Reading a nanobody's interface with YafO

The starting design is a nanobody modelled against the mRNA interferase YafO from Gammaproteobacteria. Its CDR3 loop runs alongside a strand near the target's N-terminus, while its framework rests against the target's C-terminal end and a neighboring loop.

Target sequence: MTARVFLSEGIDWTTPGNEQLVDDFKKYVIDKKLPTSFGRDAPLNRPKDALFAGLFHLHLGDFNRHTFQYHRTSDDWLIYAKGLYDSNMYLLIDVLSPDAHKQSNNIDLVKSYIAIADKFRDTF

Starting nanobody: QLQLVESGGGLVQAGGSMRLSCAASGTISNYIVGWHRQAPGKQRELVARISGGDTFYDDSVKGRFTISRDNTKNTVYLQMNSLKVEDTAVYYCAAIRSNKDKKTIFRAYWGQGTQVTVSS

Predicted complex (target, then binder):
Amino acid sequence: MTARVFLSEGIDWTTPGNEQLVDDFKKYVIDKKLPTSFGRDAPLNRPKDALFAGLFHLHLGDFNRHTFQYHRTSDDWLIYAKGLYDSNMYLLIDVLSPDAHKQSNNIDLVKSYIAIADKFRDTF
Amino acid sequence: QLQLVESGGGLVQAGGSMRLSCAASGTISNYIVGWHRQAPGKQRELVARISGGDTFYDDSVKGRFTISRDNTKNTVYLQMNSLKVEDTAVYYCAAIRSNKDKKTIFRAYWGQGTQVTVSS
Repeated sequence: MTARVFLSEGIDWTTPGNEQLVDDFKKYVIDKKLPTSFGRDAPLNRPKDALFAGLFHLHLGDFNRHTFQYHRTSDDWLIYAKGLYDSNMYLLIDVLSPDAHKQSNNIDLVKSYIAIADKFRDTF
Repeated sequence: QLQLVESGGGLVQAGGSMRLSCAASGTISNYIVGWHRQAPGKQRELVARISGGDTFYDDSVKGRFTISRDNTKNTVYLQMNSLKVEDTAVYYCAAIRSNKDKKTIFRAYWGQGTQVTVSS
């Protein structure tokens, strides 16, 4: 099945920066192309419930194309979820910028992401 | 706002067959539609899904259940054959817009459910 990208409510995905981010994410998961703006892509694992909800954080920046993706780190993150029944289904949730590491310590914020991901994964 | 109404549930003996219908209040051709079920004391689970020409089936129902869509009637069906007692559950249909050409906000629409009871 071809990958499908959905957008969460509550964030304006129509700003120019977010439109470019959405287009790049589609290339990343559909076309398997790594944009130079995309860095480390890893599970969000604190708290454990974020990991179980299938949440991920993707580092955003202006990276050197010769740097391995895992080593491209930043303090600006895309938060997204994968489907439970179909890992080719994606939900873009939020952009944490600036100070994403500090913002990710906000338990209420992460719980809100978990709730969004759970609703998505209940259908996919 | 899309509305979904399930029908066709009831009591059936093991080994029997039943067809569920999910009638939509509007055009469903651009939707991903799934059948889910929730048995007493269990979490709701995806049973089958249809998106365009693509289908998905949970392993527990493969070969026994068939999902289909009639876009002219805005209705999705679940044909259930060789029913087992463990298929007893409330069955729900759910729909999510799948228009690939547009930025799609995730919003799921759920029906009220229809009871399926399989007796031994």

Residues are numbered sequentially along each chain, not by an antibody scheme. The binder's Thr104 and Phe106 form backbone hydrogen bonds with target Leu7, and its Ile32, Ile96 and Phe106 gather around target Phe124. From the framework, His36, Arg44, Leu46 and Trp110 meet a surface formed by target Tyr85, Asp122 and Thr123.

However plausible they look, all structures and binding effects here are computed, not measured. Each mutant is built on and compared with the baseline, the best design up to that point.

1. What does Phe106Asp do? The binder's Phe106 sits among target Phe6, Leu91, Lys119, Phe120 and Phe124. The substitution is computed to be strongly unfavorable, and the baseline stays. The mutant has no reliably predicted binding pose, but a likely explanation is that a short, charged side chain cannot fill this oily pocket and is costly to pull out of water.

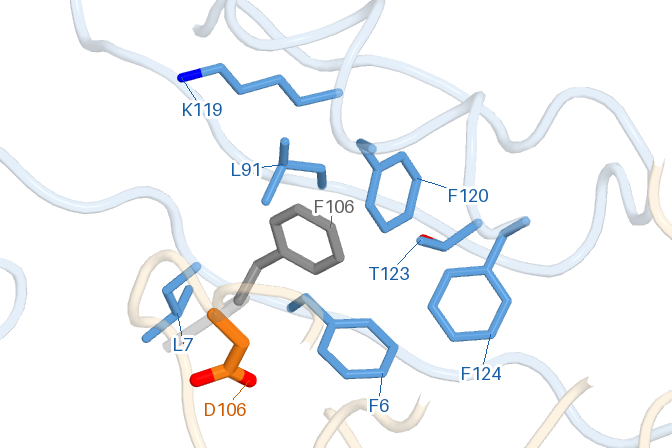
Phe106Asp laid onto the earlier design's pose near target Phe6, Phe120 and Phe124, with the old side chain gray, the new one orange and target residues blue. In every panel, a dashed line is a polar contact in that particular model; some don't hold up in repeat predictions, and the text doesn't count them.

2. How does Asp54Ile/Ile105Tyr fare? Binder Asp54, in CDR2, has no steady partner, while Ile105 lies against target Leu7 and Glu9. The pair is computed to be unfavorable and is dropped. With no dependable model of the complex and two changes at once, neither substitution can be singled out.

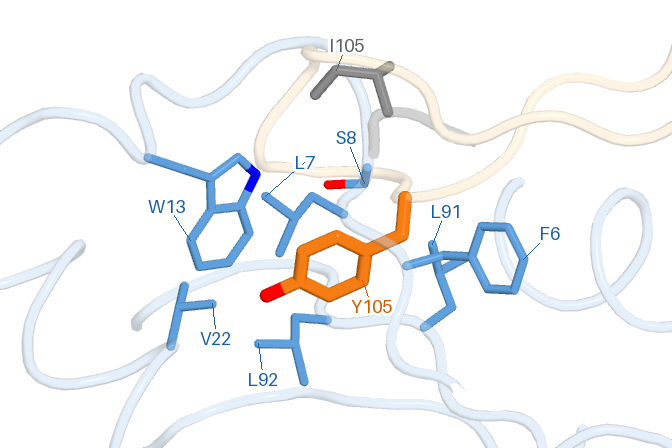
Ile105Tyr laid onto the earlier design's pose, with target Leu7, Ser8 and Trp13.

3. What about Ile105Val/Ala108Gln? This shortens the binder side chain touching target Leu7 and Glu9, and lengthens Ala108, which only grazes target Thr123. The computed effect is strongly unfavorable, so neither is kept. The nanobody's placement becomes uncertain. Lost packing at 105 and crowding at 108 are both possible causes.

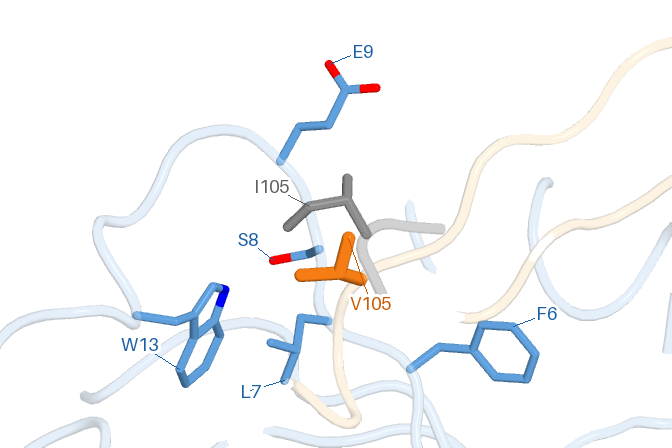
Ile105Val laid onto the earlier design's pose, beside target Leu7 and Glu9.

4. What follows from Ile32Val/Ser98Glu? In CDR1, Ile32 leans on target Phe124, and in CDR3, Ser98 just reaches target Arg4. Together the substitutions are computed to be unfavorable, and the baseline holds. Glutamate could in principle pair with the arginine, but no trustworthy pose emerges to show that, or to reveal what the smaller valine gives up.

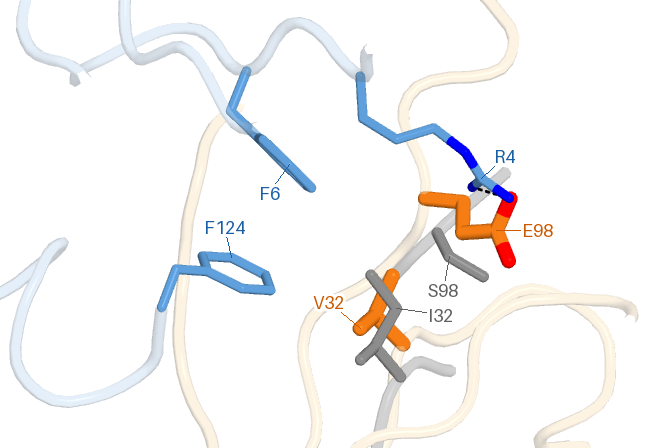
Ile32Val/Ser98Glu with target Arg4, Phe6 and Phe124.

5. How does Phe106Tyr compare? It adds one hydroxyl to the binder ring nestled among target Phe6, Phe120 and Phe124. This is computed to be unfavorable and is set aside, though the penalty is smaller than for aspartate. No convincing pose is found. The pocket probably has little room for the extra polar group, or no good partner for it.

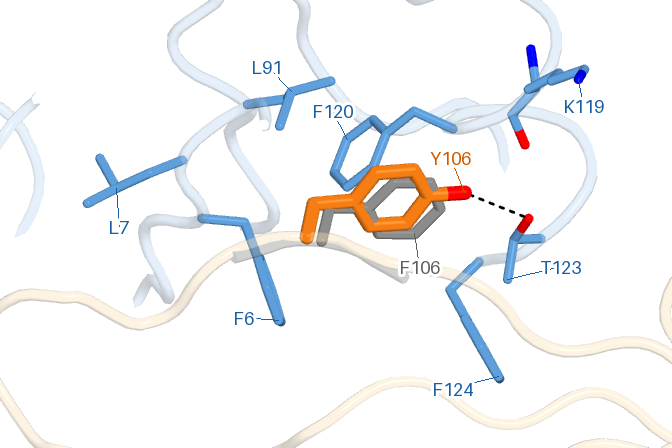
Phe106Tyr among target Phe6, Leu91, Phe120 and Phe124.

6. What happens with Ile96Val/Arg97Phe? Binder Ile96 contacts target Phe6, Thr123 and Phe124, while Arg97 only brushes Phe6. The mutant is computed to be strongly favorable and becomes the baseline. Val96 keeps the same partners, and Phe97 still hardly meets the target. Next door, binder Ser98 gains a hydrogen bond to target Arg4 and contact with Phe6. Meanwhile, binder His36 loses its hydrogen bond to target Asp122, and binder Arg49 its contact with target Phe124. The pair may help CDR3 settle differently, but the credit cannot be divided.

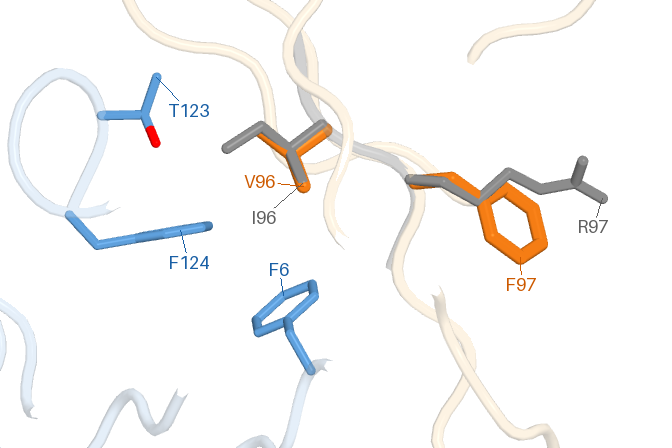
Ile96Val/Arg97Phe with target Phe6, Thr123 and Phe124.

7. What is the effect of Asp54Gly? In this baseline, binder Asp54 makes only glancing contact with target Met1. Removing its side chain is computed to be strongly unfavorable, so aspartate stays. The mutant cannot be placed reliably, and so faint a contact does not explain the result. Glycine might make CDR2 too flexible.

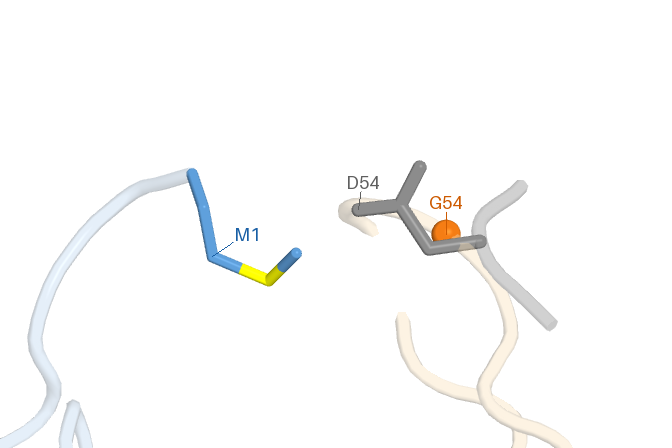
Asp54Gly beside target Met1.

8. Where does Ile32Ser/Arg107Tyr lead? Binder Ile32 rests on target Phe124, and binder Arg107 forms a salt bridge with target Glu9. A strongly unfavorable effect is computed, and both substitutions are discarded. The pose is again unresolved. Putting a small polar residue beside an aromatic ring plausibly costs packing, although this mutant cannot separate that from the change at 107.

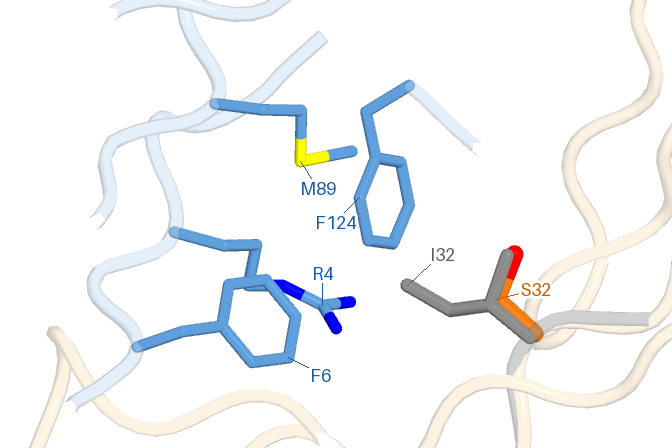
Ile32Ser laid onto the earlier design's pose, near target Phe6, Met89 and Phe124.

9. What does Ser51Asp change? The binder's Ser51, in CDR2, lies just within reach of target Arg4. The substitution is computed to be favorable and joins the baseline. Asp51 now makes a salt bridge with Arg4. Since nothing else is substituted, placing a negative charge beside this positive one is the likely source of the gain.

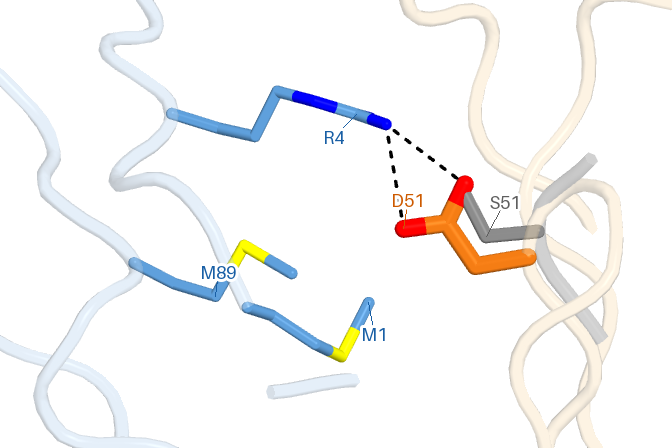
Ser51Asp with target Met1, Arg4 and Met89.

10. How does Lys103Arg/Arg107Lys turn out? Binder Lys103 now lies along target Leu7, Glu19 and Val22 and pairs with Asp23, while binder Arg107 pairs with target Glu9. The swap is computed to be about neutral and is not adopted. Arg103 keeps the lysine's contacts, but Lys107 has no steady partner, suggesting that the bridge to Glu9 contributes little.

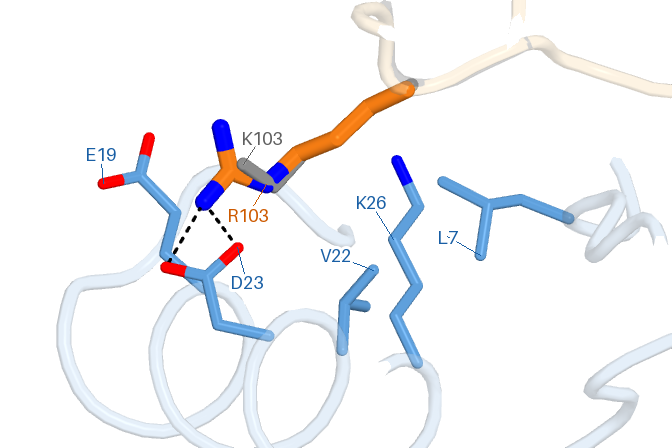
Lys103Arg with target Leu7, Glu19, Val22 and Asp23.

11. What comes of Ile32Leu? The binder side chain against target Phe124 keeps its size but branches at a different carbon. The change is computed to be unfavorable, leaving isoleucine in place. Leu32 still touches Phe124, so the contacts offer no explanation. Isoleucine's particular shape may simply fit this space better.

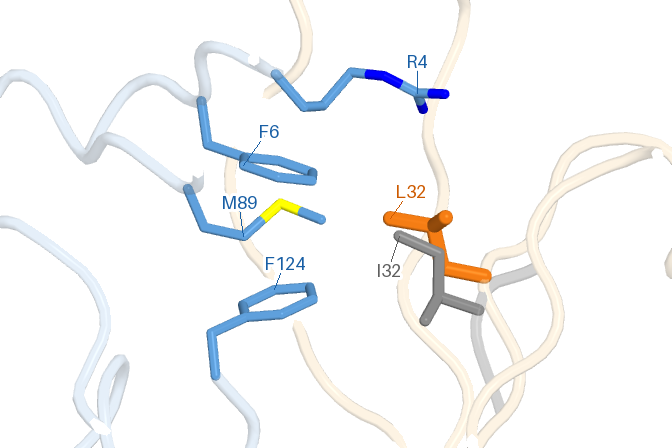
Ile32Leu near target Arg4, Phe6, Met89 and Phe124.

12. How does the interface respond to Arg49Trp/Phe106Trp? Binder Arg49 forms a salt bridge with target Asp86, and Phe106 occupies the target's aromatic pocket. The two tryptophans are computed to be unfavorable together and are not retained. Trp49 trades the bridge for a hydrogen bond and reaches target Met1, Arg4, Met89 and Phe124. Trp106 picks up target Leu91 but loses Phe124. Binder Ser98 lets go of target Arg4 and Phe6, and framework contacts rearrange around target Tyr85. The added bulk may shift the whole fit, though either substitution could be responsible.

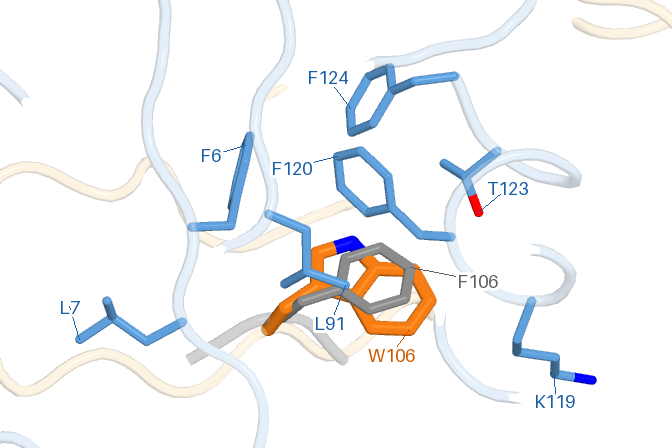
Phe106Trp among target Phe6, Leu91, Phe120 and Phe124.

13. What does Lys103Pro do? The binder's lysine touches target Leu7, Glu19 and Val22 and makes a salt bridge with Asp23. Proline is computed to be favorable and enters the baseline. It gives up the bridge and sits against target Val5, Leu7, Val22 and Lys26. The backbone of binder Asp101 gains a hydrogen bond to Lys26, and binder Arg49 regains target Phe124, although binder Thr104 loses target Phe6. A compact nonpolar ring probably suits this patch and may also steady the loop.

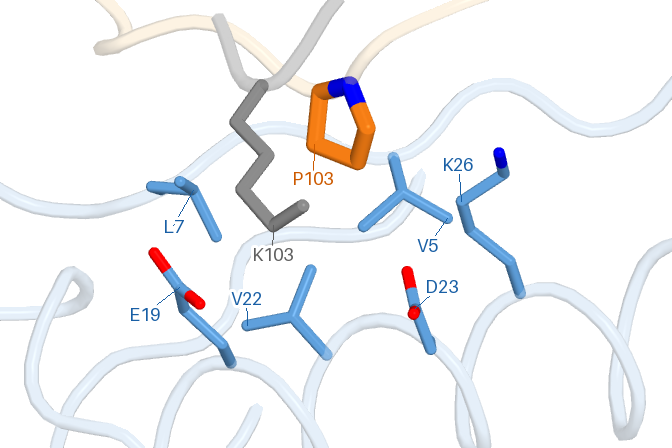
Lys103Pro with target Val5, Leu7, Val22 and Lys26.

14. What about Ile105Tyr/Arg107Lys? Binder Ile105 contacts target Leu7 and Glu9, and Arg107 pairs with that same glutamate. The computed outcome is essentially unchanged, and the baseline stands. Tyr105 extends its contacts to target Ser8 and Trp13, while Lys107 loses the bridge. Tyrosine's acceptability here hints that Asp54Ile was the problem in mutant 2, although the baselines differ.

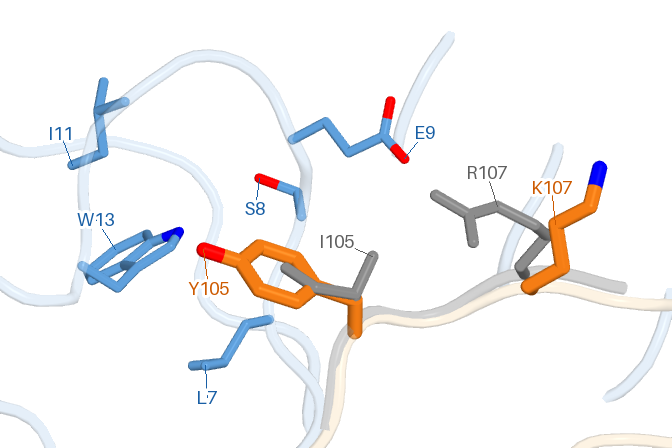
Ile105Tyr/Arg107Lys with target Leu7, Ser8, Glu9 and Trp13.

15. How does Arg107Leu fare? This removes the binder's positive charge opposite target Glu9 with no accompanying substitution. It is computed to be roughly neutral, and arginine remains. Leu107 scarcely reaches Glu9, giving the cleanest sign that this salt bridge is dispensable, perhaps because water competes well for both charges. That also makes Ile32Ser the likelier cause of the loss in mutant 8.

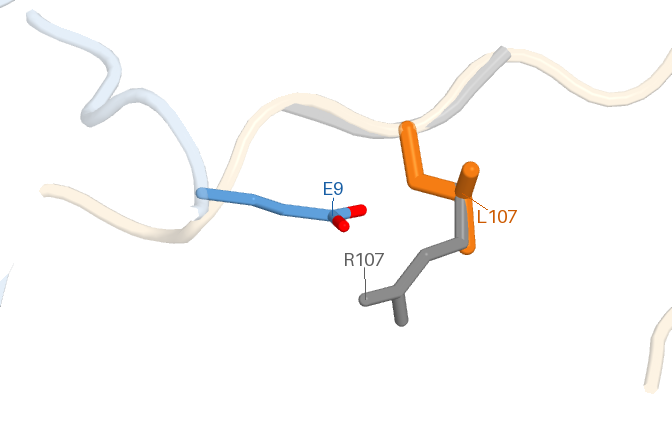
Arg107Leu beside target Glu9.

16. What happens with Lys100Pro? The binder's Lys100, in CDR3, rests against target Arg4. The substitution is computed to make little difference and is not carried forward. Pro100 only skims Arg4. Either the original contact matters little, or its loss is offset by a stiffer loop or less repulsion between positive charges.

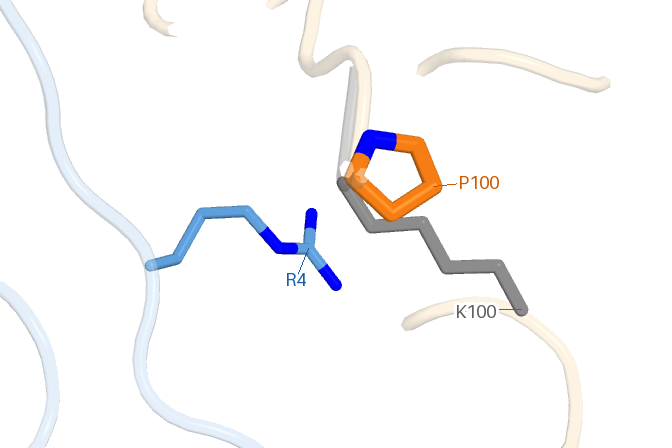
Lys100Pro beside target Arg4.

17. What is the effect of Phe106Lys? The binder's ring lies against target Phe6, Lys119, Phe120 and Phe124. Lysine is computed to be strongly unfavorable and is rejected. It still touches the phenylalanines, and adds a salt bridge to target Asp122 and hydrogen bonds to Thr123 and the Phe120 backbone. However, its backbone bond to target Leu7 disappears, as do the links from binder His36 to target Asp122 and from binder Ser98 to target Phe6. The new polar contacts probably cannot repay the cost of burying a charge and losing the ring.

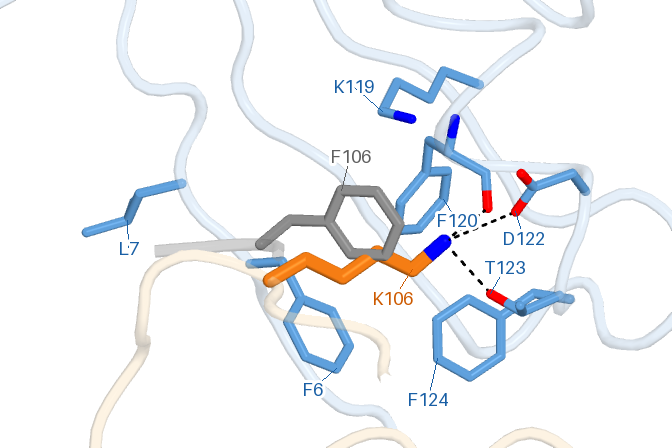
Phe106Lys with target Phe6, Phe120, Asp122, Thr123 and Phe124.

The best design overall is mutant 13, which carries Ser51Asp/Ile96Val/Arg97Phe/Lys103Pro. It is computed to be far more favorable than the start, and its interface is predicted with confidence.

Final nanobody: QLQLVESGGGLVQAGGSMRLSCAASGTISNYIVGWHRQAPGKQRELVARIDGGDTFYDDSVKGRFTISRDNTKNTVYLQMNSLKVEDTAVYYCAAVFSNKDKPTIFRAYWGQGTQVTVSS

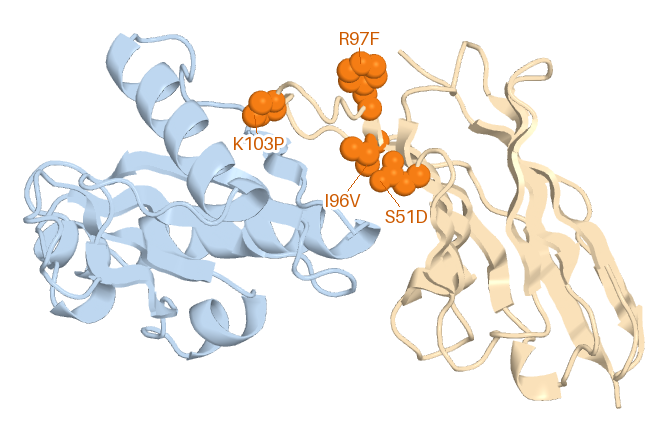
The whole final complex, with the target pale blue, the binder pale orange and side chains that differ from the start as orange spheres.

Against YafO, the predictions favor a CDR3 that pairs its backbone with target Leu7 and places a phenylalanine, at binder position 106, among target Phe6, Phe120 and Phe124. Nearby, they prefer isoleucine at binder position 32 and the combination of Val96 with Phe97, whose benefit may come through loop shape. A proline at 103 suits the target patch around Val5, Leu7 and Val22.

Among polar contacts, the predictions favor an aspartate at binder position 51 facing target Arg4, which binder Ser98 also engages. They support keeping binder Asp54, despite its modest contact with target Met1. The modelled interface also joins binder Arg49 to target Asp86, binder Leu46 to target Tyr85, and binder His36 and Trp110 to target Asp122 and Thr123, though no mutant isolates their value.

Binder positions 100 and 107 appear tolerant, and 105 can take tyrosine in at least one setting. The changes to avoid, by these predictions, are a charge or hydroxyl at 106 and probably a larger ring there, leucine and possibly smaller residues at 32, and glycine at 54. Extra contacts alone do not improve predicted binding: the target appears to reward a close nonpolar fit at its aromatic pocket, with a matching charge at Arg4.